Shaping a minibinder against a TetR family transcriptional regulator

The surface that the binder covers is a largely helical face of a TetR family transcriptional regulator from Gammaproteobacteria, together with an adjoining loop. It mixes aliphatic and aromatic side chains with polar and charged ones. The binder is a helical miniprotein of 65 residues. All structures and binding outcomes described here are computed, and none has been tested by experiment.

Target sequence: MAYLKKNERYNAILETAMKIITQEGIAAITARRIAHDANIAVGQIHHHFKSVGQLKAEALAKVTENLITKAQQTHQNESIINQITNIISPIEGEIGSVMRRLWNEAVFLAERDPDIKLAYKQSIQEWHKATTKLIGQAKQQQLITTRNCSELAWQLIALSCGFDSLAVIEEFRFDIDTIKKHIIKIICQKE

Starting binder sequence: DDEDEIIERLLEIFESAIEKAIKFIEENDDDDDGDGDKDDRIIEIIMRLARSFPSLYRELVREES

Backbone model:
Amino acid sequence: MAYLKKNERYNAILETAMKIITQEGIAAITARRIAHDANIAVGQIHHHFKSVGQLKAEALAKVTENLITKAQQTHQNESIINQITNIISPIEGEIGSVMRRLWNEAVFLAERDPDIKLAYKQSIQEWHKATTKLIGQAKQQQLITTRNCSELAWQLIALSCGFDSLAVIEEFRFDIDTIKKHIIKIICQKE
Amino acid sequence: DDEDEIIERLLEIFESAIEKAIKFIEENDDDDDGDGDKDDRIIEIIMRLARSFPSLYRELVREES
């Protein structure tokens, strides 16, 4: 009985934080805002999380994981090359807008907030793991000749982060098909 | 057309910088204490490159004007 209610409370707090992050960003989370939106006492938050910073970090990691999973499910029946270009390319539409905003905010905050830095690091590692797996599958199908799937994945992730940084400056938006063309060129480069 | 050239130049700069940094880390970090420390160094490089990307773009646009 107590364990079920405790787990339900933990999940309610986390889901509330995830909703706030998605709608308003990381900085909008405060203990008071979570307590109000989840209809709980502030003490309940501290019972389940060591700090608001930890809650922010866990919520960011879970939102990022969910967005990546949803993007993967959208493209899971496409060719392996297309799956790679879509996991790396700027995601179009509402999902991409949320992802871009969150990652740019996280990069900015990470310089001064070690909880956010850890969460951002973990999100990048999960992205890298997923990308490396897809590249490995493409190599097994003899579509890619890279000697190091992990290095290629890091290279692609760095390019994606760079384009996301430019997109924050509105005059630097690039056509998605042009970006995908260059990603394919890099992936299919002989080694 | 101008967008394609700028993108290609940015990709070349980033690709070269990333490749050199990763090779340097691998050649000078033979410790077998796990992937965590190497990943941390690579993530730091990614964050630095991402922060410098708008400045690089502005320089490339200025050269083309």
């Amino acid at each position: 009985m107590a364990y079920l209610k405790k787990n339900e409370r933990y999940n309610a707090i986390l889901e509330t934080a995830m909703k706030i992050i998605t709608q308003e960003g990381i900085a909008a989370i405060t203990a008071r805002r979570i307590a109000h939106d989840a209809n709980i006492a502030v003490g309940q938050i501290h019972h389940h999380f060591k700090s608001v910073g930890q809650l922010k970090a866990e919520a960011l990691a879970k939102v990022t994981e969910n967005l990546i999973t949803k993007a993967q499910q959208t493209h899971q029946n496409e060719s392996i090359i297309n799956q790679i270009t879509n996991i790396i390319s700027p995601i179009e539409g509402e999902i991409g807008s949320v992802m871009r905003r969150l990652w740019n905010e996280a990069v900015f905050l990470a310089e001064r907030d070690p909880d956010i830095k850890l969460a951002y690091k973990q999100s990048i590692q999960e992205w890298h793991k997923a990308t490396t797996k897809l590249i490995g599958q493409a190599k097994q199908q003899q579509l890619i000749t890279t000697r190091n799937c992990s290095e290629l994945a890091w290279q692609l992730i760095a390019l994606s982060c760079g384009f996301d940084s430019l997109a924050v400056i509105e005059e630097f938006r690039f056509d998605i098909d042009t970006i995908k063309k260059h990603i394919i060129k890099i992936i299919c480069q002989k080694e | 057309d101008d967008e394609d050239e700028i993108i290609e130049r940015l990709l070349e700069i980033f690709e070269s910088a990333i490749e050199k940094a990763i090779k340097f880390i691998e050649e000078n970090d033979d410790d077998d204490d796990g992937d965590g420390d190497k990943d941390d160094r690579i993530i730091e490089i990614i964050m630095r490159l991402a922060r410098s990307f708008p400045s690089l773009y502005r320089e490339l646009v200025r050269e083309e004007s």

Each candidate is made from the working design, the best sequence so far, and compared with it. The starting design fills that role at first, although it cannot be placed on the target with confidence.

The first candidate changes methionine 47 to glutamate, in the binder's second helix, and is predicted to bind worse. Neither version has a reliable binding mode, so contacts cannot explain the loss, though a charge may be unwelcome where a nonpolar side chain stood.

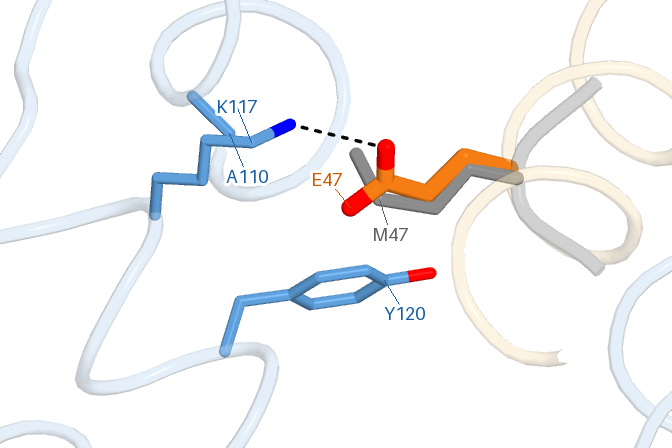
Methionine 47 to glutamate near target Ala110, Lys117 and Tyr120, with the old side chain gray, the new one orange and target residues blue. The close-ups each come from a single predicted structure, whose polar contacts are dashed; a bond that most other predictions lack is treated as absent in the text.

Mutating proline 54 to leucine, further along that helix, weakens predicted binding. Leucine usually suits a helix better than proline does, yet the binder's position stays uncertain and offers no explanation.

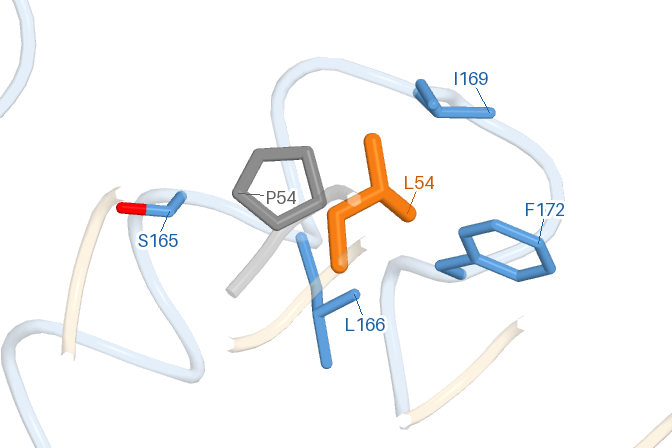
Proline 54 to leucine, with target Ser165, Leu166, Ile169 and Phe172.

With proline 54 to valine, predicted affinity also decreases, again without a trustworthy placement. Since both replacements fare worse, proline's constraint on the backbone may be useful here, and Pro54 is retained.

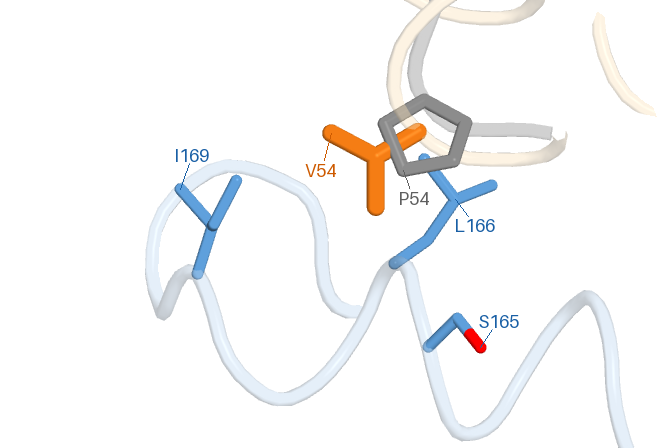
Proline 54 to valine, with target Ser165, Leu166 and Ile169.

In the first helix, isoleucine 22 to phenylalanine leaves predicted binding about the same. The aromatic ring does not settle the binder on the target and is not adopted.

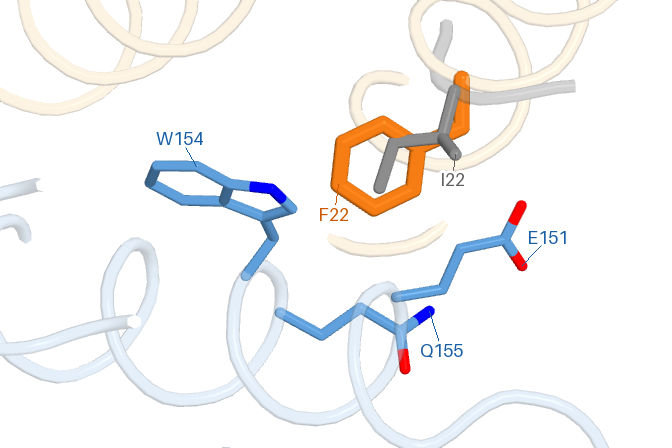
Isoleucine 22 to phenylalanine, with target Glu151, Trp154 and Gln155.

Leucine 11 to phenylalanine, also in the first helix, makes little difference to predicted affinity. This candidate does take up a defined position, with the ring against target Leu159, Phe163, His182 and Ile186. That largely nonpolar patch seems to accommodate a ring without rewarding it, and the starting sequence remains the working design.

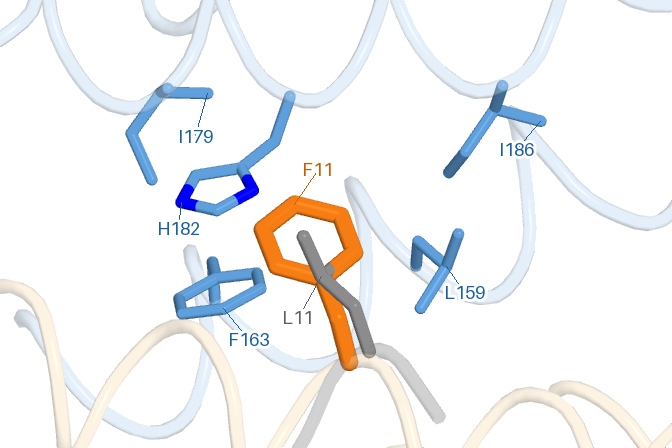
Leucine 11 to phenylalanine, with target Leu159, Phe163, His182 and Ile186.

Changing glutamate 19 to arginine is predicted to stabilize the complex. The binder, previously unplaced, now sits with Arg19 of its first helix hydrogen bonded to target Gln189. Arginine's long reach and hydrogen-bond donors plausibly suit this polar edge of the site. The candidate becomes the working design.

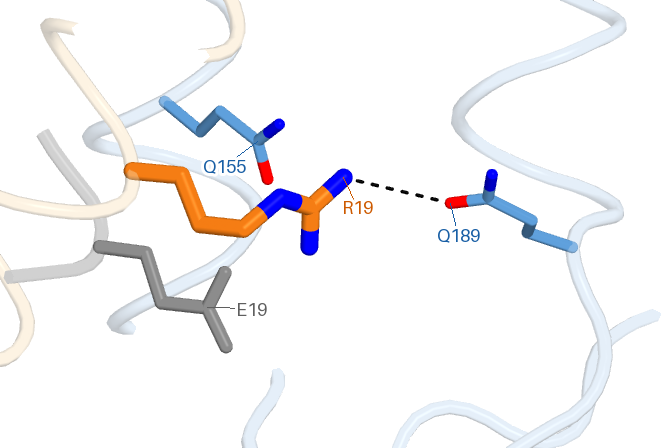
Glutamate 19 to arginine, with target Gln155 and Gln189.

One helical turn earlier, glutamate 15 to methionine increases predicted affinity. Glu15 lay against target Ile186, and methionine keeps that contact while also reaching Gln155. A flexible, uncharged side chain is probably a better neighbor for isoleucine than a carboxylate is. Met15 is carried forward.

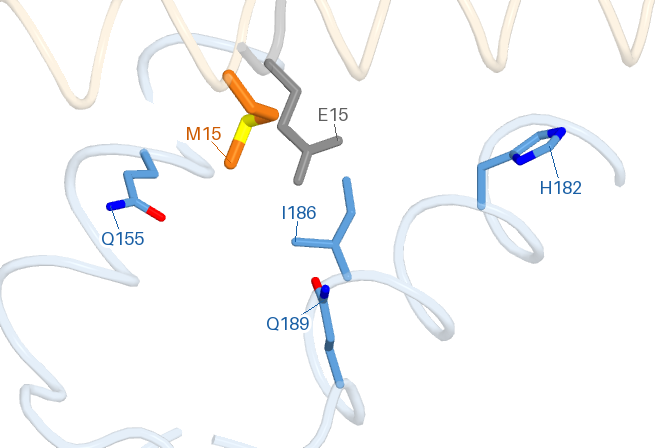
Glutamate 15 to methionine, with target Gln155, His182, Ile186 and Gln189.

The candidate bearing alanine 50 to lysine is predicted to bind far worse. Ala50, in the second helix, rests against target Cys161 and makes a backbone hydrogen bond to Ser165, whereas with lysine the binder has no dependable placement. The helix apparently approaches too closely here to admit a long, charged side chain.

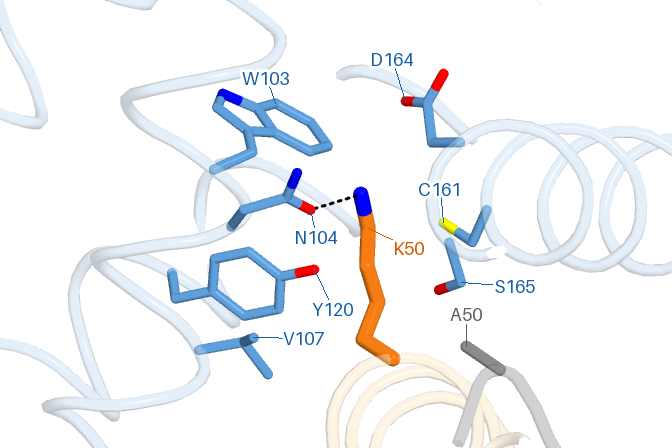
Alanine 50 to lysine, with target residues including Val107, Tyr120, Cys161 and Ser165.

The next candidate combines phenylalanine 14 to leucine, isoleucine 46 to phenylalanine and tyrosine 57 to arginine, and its predicted binding is much weaker. In the working design, Phe14 touches target Ala158 and Leu159, Ile46 meets Trp154, Ala158 and Cys161, and Tyr57 lies against Leu166, Ile169 and Phe172. After the mutations, no binding mode is well supported. Each alters a nonpolar contact, in size or in charge, so the blame cannot be assigned to any one.

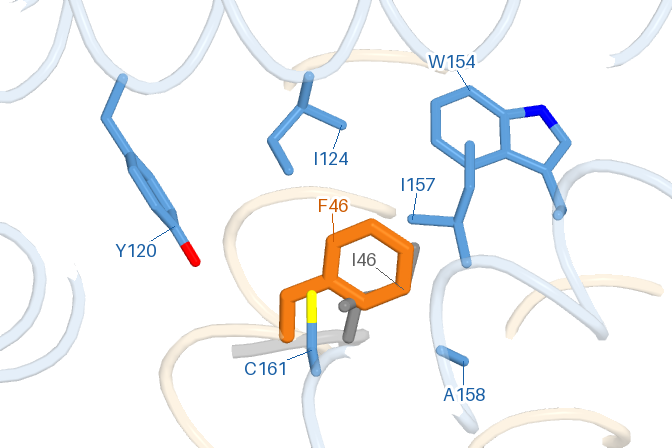
Isoleucine 46 to phenylalanine, with target residues including Trp154, Ala158 and Cys161.

Phenylalanine 53 to proline is predicted to destabilize the complex greatly. The ring covered target Gly162, Phe163 and Leu166, while proline makes no lasting contact. The first helix also shifts: binder Glu3 and Ile6 meet target Phe174 and Asp4 hydrogen bonds to His182, but Phe14, Met15 and Arg19 lose their contacts with Ala158, Ile186 and Gln155, respectively. A proline directly before Pro54 may distort the second helix as well as removing nonpolar surface.

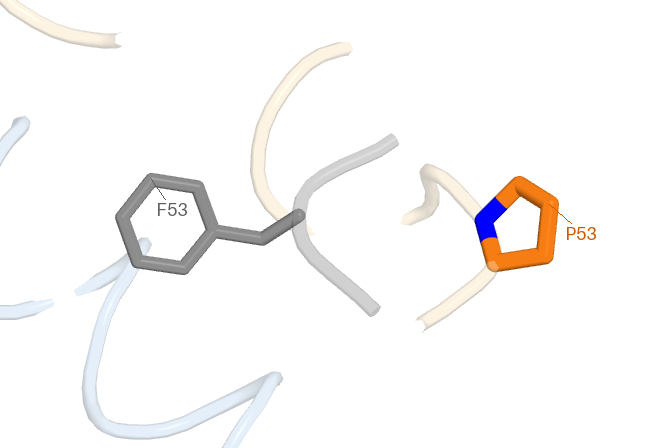
Phenylalanine 53 to proline, with the old binder laid onto the new pose and no target residue close enough to draw.

With phenylalanine 14 to tyrosine, predicted binding is stronger. The ring stays on target Ala158, exchanges Leu159 for Gly162, and gains a hydrogen bond to the backbone of Ala158. Small residues leave a helix backbone accessible, which probably lets the added hydroxyl find its partner. Although binder Met15 loses touch with target Ile186 in this model, Tyr14 joins the working design.

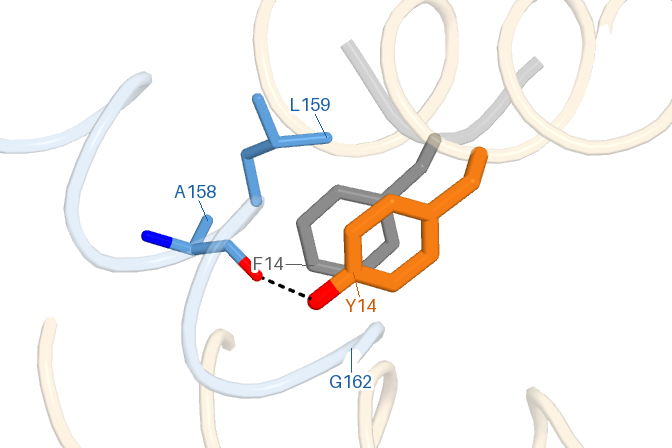
Phenylalanine 14 to tyrosine, with target Ala158, Leu159 and Gly162.

Mutating tyrosine 57 to glutamine sharply decreases predicted affinity. Tyr57, late in the second helix, leans on target Leu166, and without it the binder's placement becomes uncertain. Glutamine can hydrogen bond but lacks a broad nonpolar face. The ring therefore appears important, a reading consistent with the earlier candidate that had arginine here.

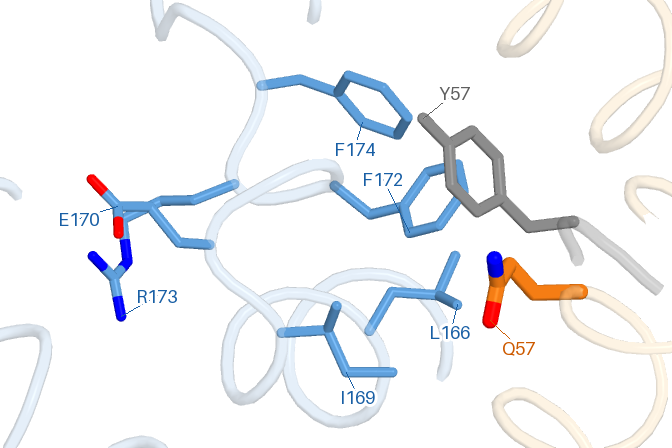
Tyrosine 57 to glutamine, with target residues including Leu166, Ile169, Phe172 and Phe174.

Made together, glutamate 12 to aspartate, glycine 36 to aspartate and phenylalanine 53 to leucine give a candidate that is predicted to bind better. Asp12 grazes target Lys185, where glutamate had no stable partner. Gly36 brushed Lys121 and Gln125, and Asp36 brushes only Gln125. Leu53 keeps Gly162 and Leu166 but gives up Phe163. Nearby, binder Pro54 gains target Val168 while Tyr57 loses Leu166. These contacts do not reveal which mutation helps, and all three are kept.

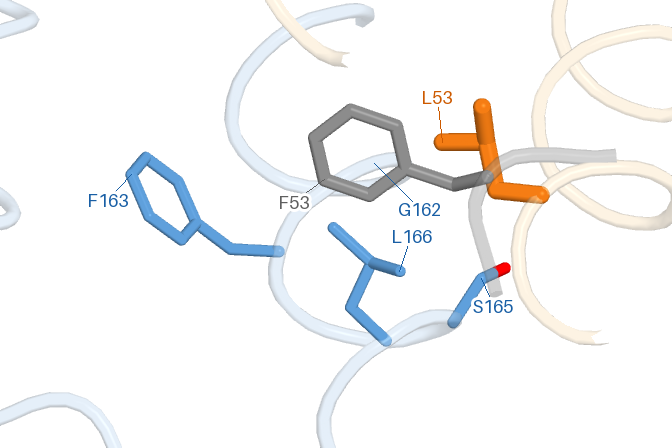
Phenylalanine 53 to leucine, with target Gly162, Phe163, Ser165 and Leu166.

Near the start of the first helix, isoleucine 7 to leucine strengthens predicted binding. The side chain moves from target Phe172 to Phe163 and Phe174, suggesting that leucine's branching fits better among these rings. Binder Glu3 also reaches Phe174, Leu11 meets Leu159, and Glu8 trades a hydrogen bond to His182 for a salt bridge with Lys185. Binder Pro54 and Tyr57 lose target Val168 and Ile169, respectively. This candidate becomes the working design.

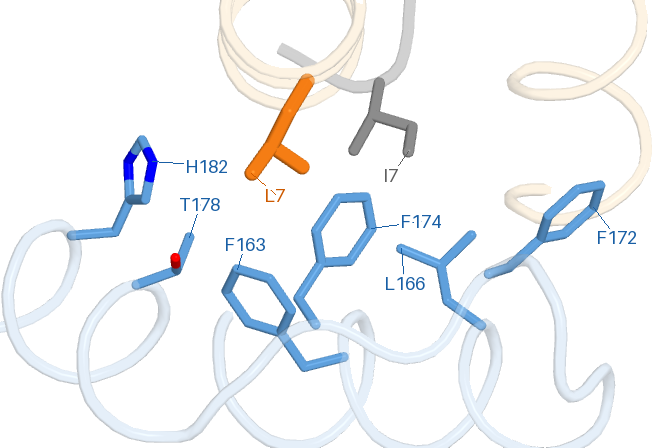
Isoleucine 7 to leucine, with target residues including Phe163, Phe172 and Phe174.

The same exchange in the second helix, isoleucine 46 to leucine, is predicted to destabilize the complex. Leucine holds target Trp154 and Ala158 but misses Cys161. Binder Glu8 regains its hydrogen bond to His182, while Glu3, Leu7 and Leu11 lose target Phe174, Phe163 and Leu159, respectively. Isoleucine's shape may help to seat both helices, and Ile46 stays.

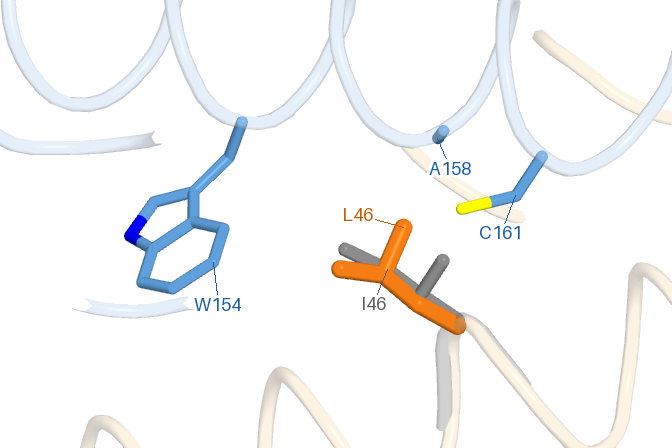
Isoleucine 46 to leucine, with target Trp154, Ala158 and Cys161.

Shortening glutamate 8 to aspartate leaves predicted affinity essentially unchanged. Glu8 lies against target His182 and pairs with Lys185, whereas aspartate only skims them. The salt bridge thus seems to contribute little, perhaps because water competes for it. The mutation is not adopted.

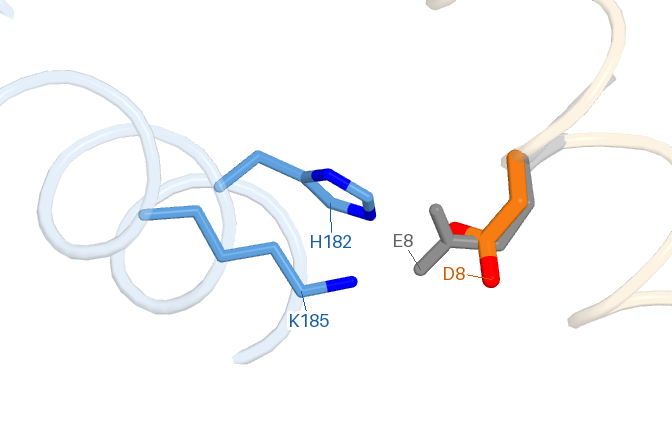
Glutamate 8 to aspartate, with target His182 and Lys185.

The best design overall is the candidate that introduced Leu7, which also carries Asp12, Tyr14, Met15, Arg19, Asp36 and Leu53. It is predicted to bind far better than the starting design, and its interface is modelled with confidence.

Final binder sequence: DDEDEILERLLDIYMSAIRKAIKFIEENDDDDDGDDDKDDRIIEIIMRLARSLPSLYRELVREES

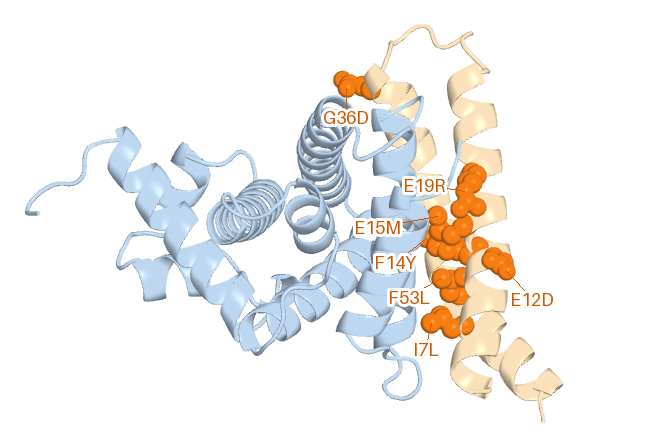
The final complex, with the target pale blue, the binder pale orange and the side chains that differ from the start as orange spheres.

Against this target, the predictions favor two helices presenting closely fitted nonpolar side chains. On the binder's first helix, they favor leucine at position 7 against target Phe163 and Phe174, tyrosine at 14 bonding to the Ala158 backbone, and uncharged methionine at 15 near Gln155, Leu159 and Ile186. On the second, they favor isoleucine at 46 against Trp154, Ala158 and Cys161, a small residue at 50, a hydrophobic one at 53 over Gly162 and Leu166, and proline at 54. Position 57 appears to need a ring, which in the final model meets Leu166, Phe172 and Phe174. Binder Met47 extends the nonpolar contact to target Val107, Tyr120 and Cys161.

At the polar rim, the predictions favor arginine at binder position 19, which ends up hydrogen bonded to target Gln155 and Gln189. Binder Asp36 and Asp39 bond to target Gln125, and Asp40, Glu44 and Arg51 pair with Lys121, Lys117 and Glu111, respectively, although none of these was tested alone. Phenylalanine at 11 or 22 brings no predicted gain. The changes to avoid are glutamate at 47, lysine at 50, proline at 53, glutamine at 57, and leucine or valine in place of Pro54, while at 46 even a switch to leucine is disfavored.